# Fitting a nanobody to a RelE/ParE family toxin

An asparagine at the start of a helix offers hydrogen bonds through both its side chain and its backbone, beside a patch of nonpolar strand and helix residues. This is the site on our target, a type II toxin-antitoxin system RelE/ParE family toxin from Sphingomonas. All structures here are computed, and the rankings come from predictions of the interface, not from binding measurements.

Target: MHTVIETNAYLRAAKLAGVDDDERSAIVDLIAENPEAGDIMPGCGGARKLRVAREGGGKSGGYRVVTYFAGEAFPVFLLTVFPKNVKTNLTKDEQNTFAGACKRLTDGLGGR

Starting nanobody: EVQLVESGGGLVQAGGSLRLSCVASGIDISDDLMAWYRQPPGNERDWVATIVGDKLHYADSVKGRFTVSRDNAKNTLYLQMNSLEPEDTATYYCWDFENGIWGQGTLVTVSS

Predicted starting complex, target first:
Amino acid sequence: MHTVIETNAYLRAAKLAGVDDDERSAIVDLIAENPEAGDIMPGCGGARKLRVAREGGGKSGGYRVVTYFAGEAFPVFLLTVFPKNVKTNLTKDEQNTFAGACKRLTDGLGGR
Amino acid sequence: EVQLVESGGGLVQAGGSLRLSCVASGIDISDDLMAWYRQPPGNERDWVATIVGDKLHYADSVKGRFTVSRDNAKNTLYLQMNSLEPEDTATYYCWDFENGIWGQGTLVTVSS
Repeated sequence: MHTVIETNAYLRAAKLAGVDDDERSAIVDLIAENPEAGDIMPGCGGARKLRVAREGGGKSGGYRVVTYFAGEAFPVFLLTVFPKNVKTNLTKDEQNTFAGACKRLTDGLGGR
Repeated sequence: EVQLVESGGGLVQAGGSLRLSCVASGIDISDDLMAWYRQPPGNERDWVATIVGDKLHYADSVKGRFTVSRDNAKNTLYLQMNSLEPEDTATYYCWDFENGIWGQGTLVTVSS
């Protein structure tokens, strides 16, 4: 199992999105089993977006979780989460925010 | 000026203990995602431990021997290292994710 770290921004976003404690644990477990899950988001510094089904929400419900994984020697970071129906595209400012967060994580993780 | 300053490193016998301190100036680290990394001689920087809010995470190699903690009143991050082994020899770095800052490092040498 790979180490998954919920950032402060992720925890705030999860609360706003209504992600309960059981769902948070399930998201952590899913990503710990597959740290590279999801698709690379263009312009976001290497962050991935993963669709996660919502318990009891049927096929149309769910969350989108944004993650960063630099490699096997490092933790996976959860950067944010939002309900599928709230946001379909990131604004340029949001893309820049994620690119900055990923850069800080890369600088912190890469032995430069 | 914004900075992180590590201290508490030194020479210790195998089986011994040390406590590292990381004092923050110019920023408040109270709820920040903070981490300890270490760089063994001639090797890349490795993740050691992370604190975010009240959640603690450890690399497998140090789990059960090292404890990360934070004293908000002193704006200081700590790493308590017990049962030290020669493989723990490294320069230890404090890192703040929210502000993107590294400390200068403190050298720990564990003799057999």

Numbering is sequential along each chain, not an antibody scheme. That asparagine is the target's N8. Every replacement is in the binder and is made on the running best, initially the starting nanobody.

## Trial 1: D32T/K55V/G100A

The binder's D32 and G100 graze the target's N8 and R104, respectively, while K55 lies near the like-charged target R24. What comes of removing two charges and adding a methyl group?

The variant ranks far lower, with no reliable pose. Any relief of repulsion is apparently not enough.

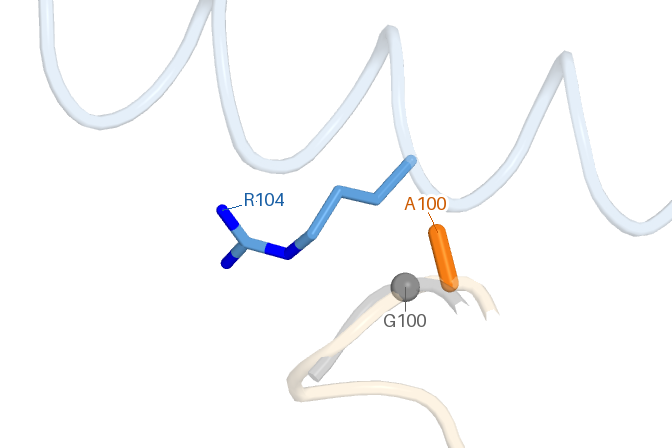
G100A near target R104, with the old residue gray, the new one orange and the target blue. Dashes in these pictures mark polar contacts in a single prediction; the description keeps to bonds found in a majority of the models.

## Trial 2: D32E/G53P/F97Q

D32 brushes target N8, G53 has no lasting contact, and F97 packs against target R104 and L105, with a backbone hydrogen bond to R104. How does a more polar 97 fare alongside a longer acid and a proline?

It ranks far lower, and no dependable pose emerges. Lost nonpolar packing or a constrained CDR2 could be responsible.

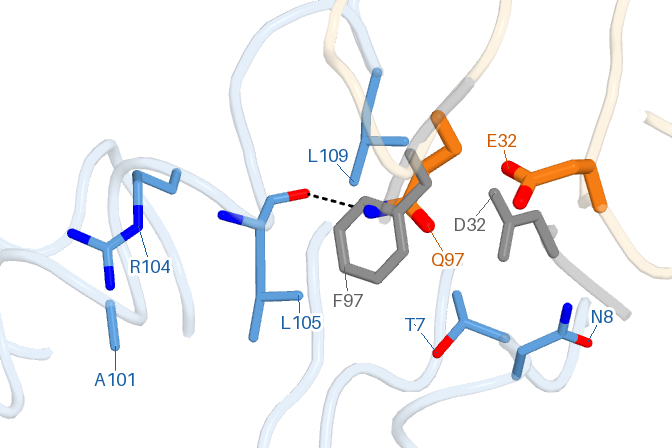
F97Q and D32E near target N8, R104 and L105.

## Trial 3: D31E/E98L/G100A

D31 makes a backbone hydrogen bond to target N8, E98 also bonds to N8, and G100 skims target R104. What follows when all three change?

The design ranks far lower, its placement uncertain. Leucine's side chain cannot hydrogen-bond, which may contribute.

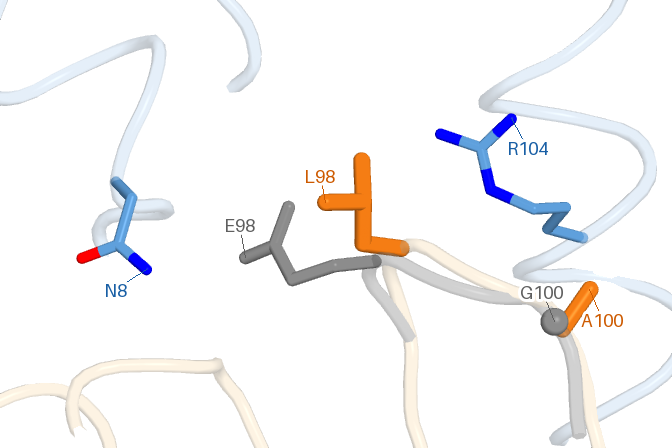
E98L and G100A, overlaid on the earlier pose, near target N8 and R104.

## Trial 4: G100W

G100, in CDR3, hardly reaches target R104. What does a large ring do here?

Tryptophan ranks far lower and leaves the pose unresolved. Its rigid bulk may be hard to accommodate.

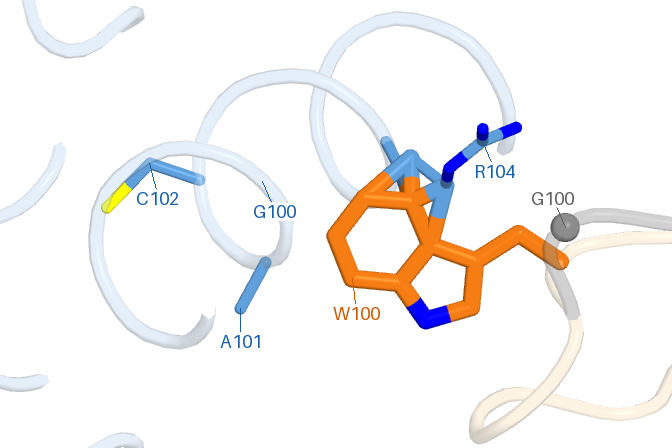
Binder G100W near target A101 and R104.

## Trial 5: D32N/V52N/F97Y

D32 grazes target N8, V52 lightly touches target I5, E6 and N8, and F97 rests on target R104 and L105. What do two amides and a hydroxyl bring?

This combination ranks higher and becomes the running best. N52 hydrogen-bonds to target N8 and the E6 backbone. Y97 packs on target T7 and L105, keeping the backbone bond to R104, while N32 stays peripheral. The new bonds plausibly help, though no replacement is isolated.

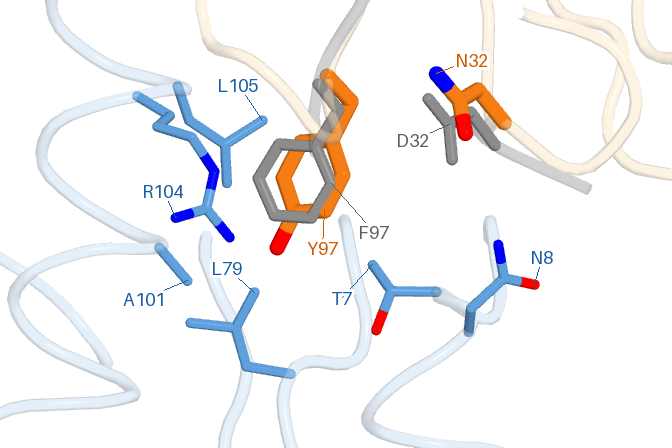
F97Y and D32N near target T7, N8 and L105.

## Trial 6: L33I/H57Y/Y97L

L33 packs on target I5 and T7, H57 on target T3 and I5, and Y97 on target T7 and L105. Can these contacts be reshaped together?

The result ranks far lower, without a trustworthy pose. Earlier branching at 33 or a larger ring at 57 might disturb the fit around target I5.

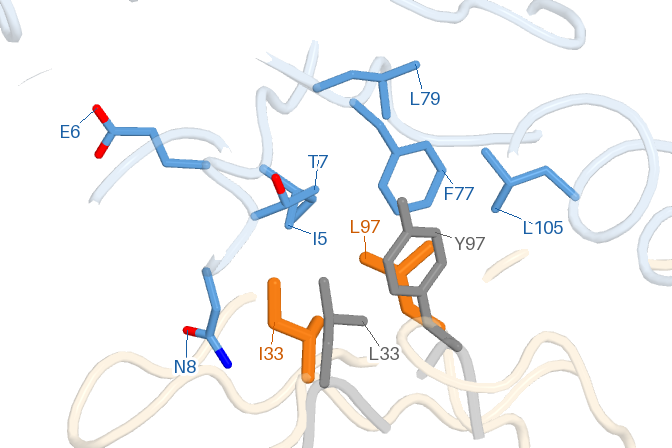
Y97L and L33I near target I5, T7 and L105.

## Trial 7: D31F/N52P/G100R

D31 and N52 both hydrogen-bond to target N8, N52 also bonds to the target's E6 backbone, and G100 skims target R104. Where do a ring, a proline and a positive charge lead?

They rank far lower, with no settled pose. Proline cannot reproduce N52's side-chain bonding, one possible cause.

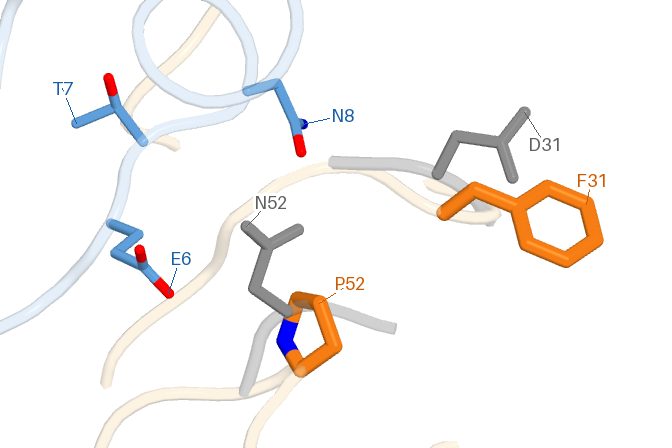
N52P and D31F, overlaid on the earlier pose, near target E6, T7 and N8.

## Trial 8: L33I/Y97F/E98D

L33 lies against target I5 and T7, Y97 against target T7 and L105, and E98 bonds to target N8. How much do three conservative replacements matter?

Greatly: the variant ranks far lower and cannot be placed reliably. Since the starting design accommodates F97, suspicion falls on the reshaped 33 or the shortened 98.

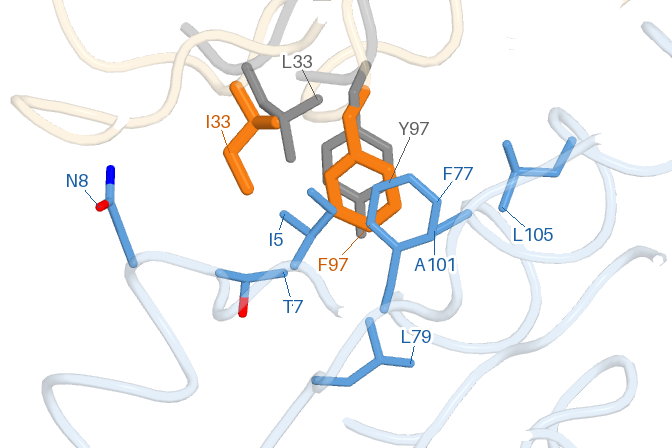
Y97F and L33I near target I5, T7 and L105.

## Trial 9: W95S/Y97L/G100R

W95 covers target F77, L105 and G108, Y97 touches target T7, R104 and L105, and G100 just reaches R104. What happens when CDR3 gives up two rings and gains an arginine?

The design ranks far higher and is the new running best. S95 makes no steady contact, L97 packs on target F77 and L109, and R100 packs on target R104 despite their like charges. Framework Y37 gains a hydrogen bond to the target's L109 backbone, R45 meets target G111, and E98 packs on target T7. Some hydrogen bonds disappear, including N52's to the E6 backbone.

Removing bulk may let the target's C-terminal end settle against the framework. Y97L and G100R each appeared in a much poorer combination, so context evidently matters.

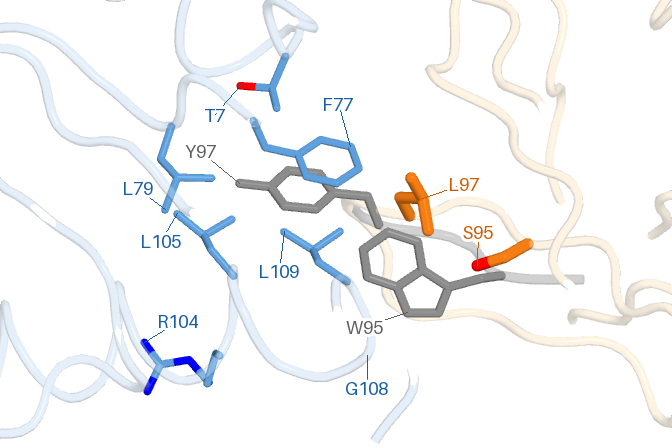
Y97L and W95S near target F77, L105 and L109.

## Trial 10: T50N

T50, in CDR2, packs on target I5. Can asparagine stand in?

On its own, it ranks far lower and yields no credible pose. An amide probably makes a poorer partner for isoleucine than threonine's methyl group does.

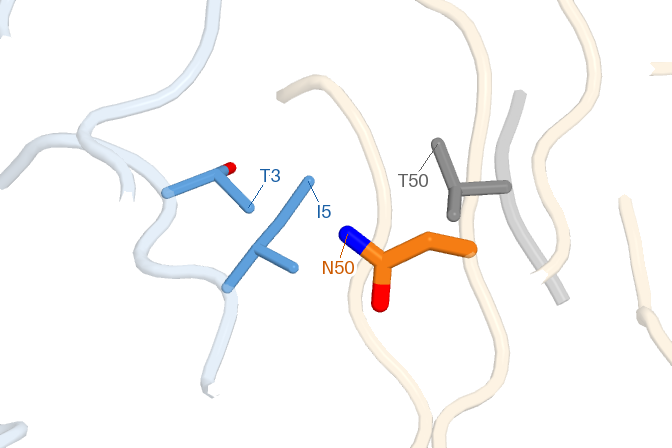
T50N near target T3 and I5.

## Trial 11: N32Y/H57Y/E98T

N32 brushes target N8, and H57 packs on target T3 and I5. E98 packs on target T7 and N8 and bonds to the backbone of N8 and A9. What do two tyrosines and a threonine make of this?

The trio ranks far lower, its pose indeterminate. Threonine may be too short for those backbone bonds, though either tyrosine could also interfere.

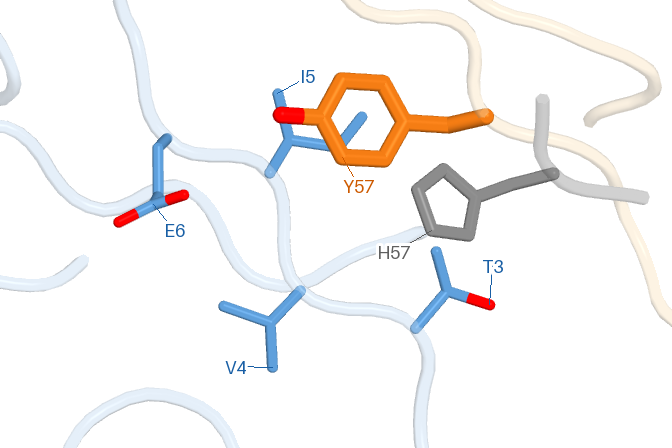
H57Y near target T3 and I5.

## Trial 12: L97W

L97 sits against target F77 and L109. What does a larger nonpolar side chain do?

Tryptophan ranks lower. The pose shifts, and W97 packs on target T7, F77 and L79, while Y37 loses target L109 and R45 loses target G111. The ring seems to gain local packing at the framework's expense.

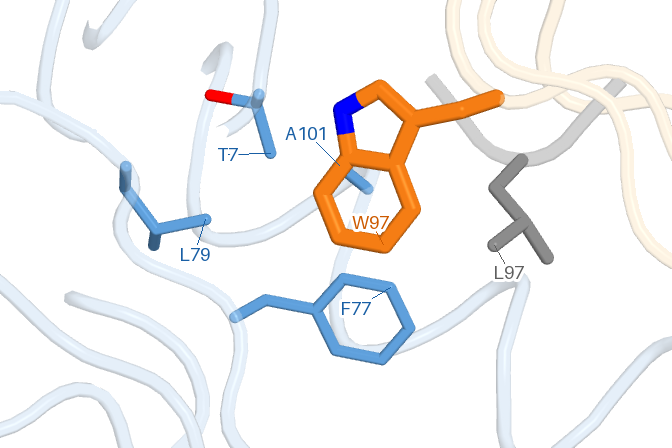
L97W near target T7, F77 and L79, with the old binder overlaid on the new pose.

## Trial 13: N52H

N52 hydrogen-bonds to target N8. Is histidine, also able to bond, a substitute?

The variant ranks far lower. H52 keeps that bond, adds one to the target's E6 backbone and packs on target T7. However, E98 loses T7 and the target's A9 backbone, though it gains a bond to N8, and W47 loses target T3. The ring may unsettle its neighbors, but the contacts do not clearly explain so large a drop.

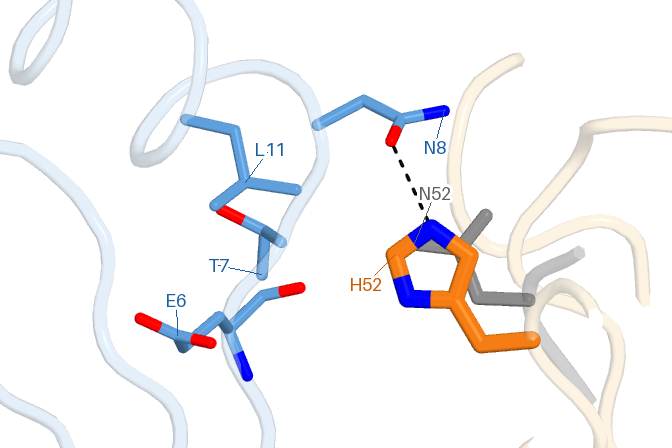
N52H near target E6, T7 and N8.

## Trial 14: L33D/T50Y/E98D

L33 and T50 pack on target I5, L33 also touches target T7, and E98 bonds to the target's N8 and A9 backbone. How do two aspartates and a tyrosine compare?

They rank far lower. D33 and D98 both hydrogen-bond to target N8, and Y50 still touches I5, but D33 does not. The pose shifts, separating Y37 from target L109 and R45 from target G111. The new bonds apparently cannot offset these losses.

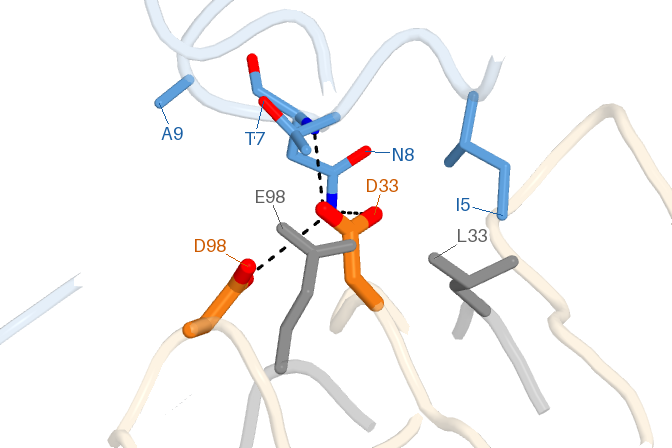
L33D and E98D near target I5, T7, N8 and A9.

## Trial 15: N32I

N32, in CDR1, only grazes target N8. Does a nonpolar side chain make a difference here?

Isoleucine ranks higher and is carried forward. It too hardly touches N8, while Y37 gains packing on target G111. The local contacts offer no explanation, so the effect may be indirect.

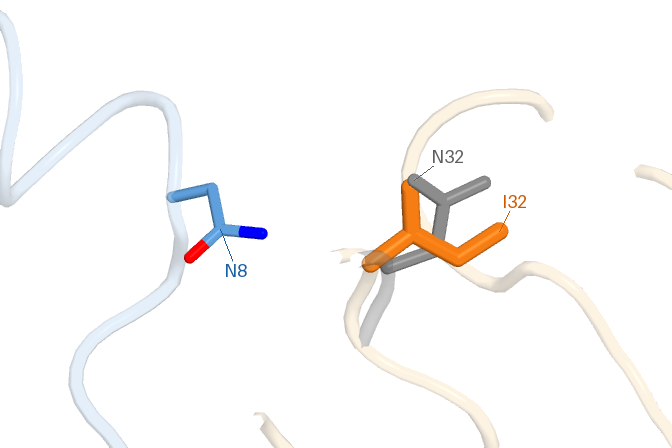
N32I near target N8.

## Trial 16: T50N/L97Y/E98I

T50 packs on target I5, L97 packs on target F77 and L109, and E98 bonds to the target's N8 and A9 backbone. What results from changing all three?

This design ranks far lower, with no convincing pose. T50N was already costly alone, and isoleucine cannot supply glutamate's side-chain bonds.

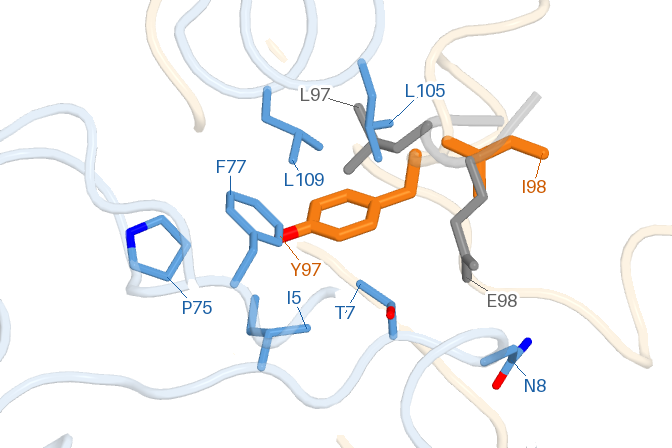
E98I and L97Y, overlaid on the earlier pose, near target N8, F77 and L109.

## What the target wants

The best design comes from trial 15 and carries D32I/V52N/W95S/F97L/G100R. It ranks far higher than the start, with a confidently predicted interface.

Final nanobody: EVQLVESGGGLVQAGGSLRLSCVASGIDISDILMAWYRQPPGNERDWVATINGDKLHYADSVKGRFTVSRDNAKNTLYLQMNSLEPEDTATYYCSDLENRIWGQGTLVTVSS

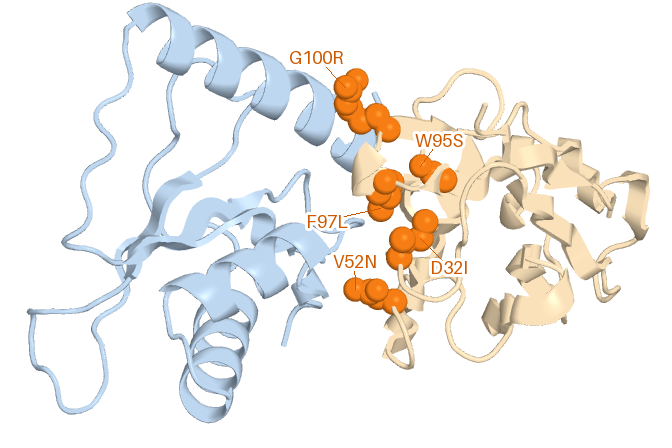
The final complex, with the target pale blue, the binder pale orange and changed side chains as orange spheres.

The predictions favor polar partners around target N8: the binder's D31 through a backbone bond, an amide at 52, and a glutamate at 98 that reaches the N8 and A9 backbone. Along the target's T3 to T7 stretch, they favor keeping L33, W47, T50 and H57, with isoleucine at the peripheral position 32.

Toward the target's C-terminus, they favor leucine at 97 against F77 and L109, in combination with a small S95 and a long R100. Framework Y37, R45 and W102 then meet target L109, G111 and G108.

The models argue against asparagine at 50, histidine at 52, and tryptophan at 97 or 100. Extra hydrogen bonds are no guarantee of a better rank, and both shifted poses that pull Y37 and R45 off L109 and G111 rank lower.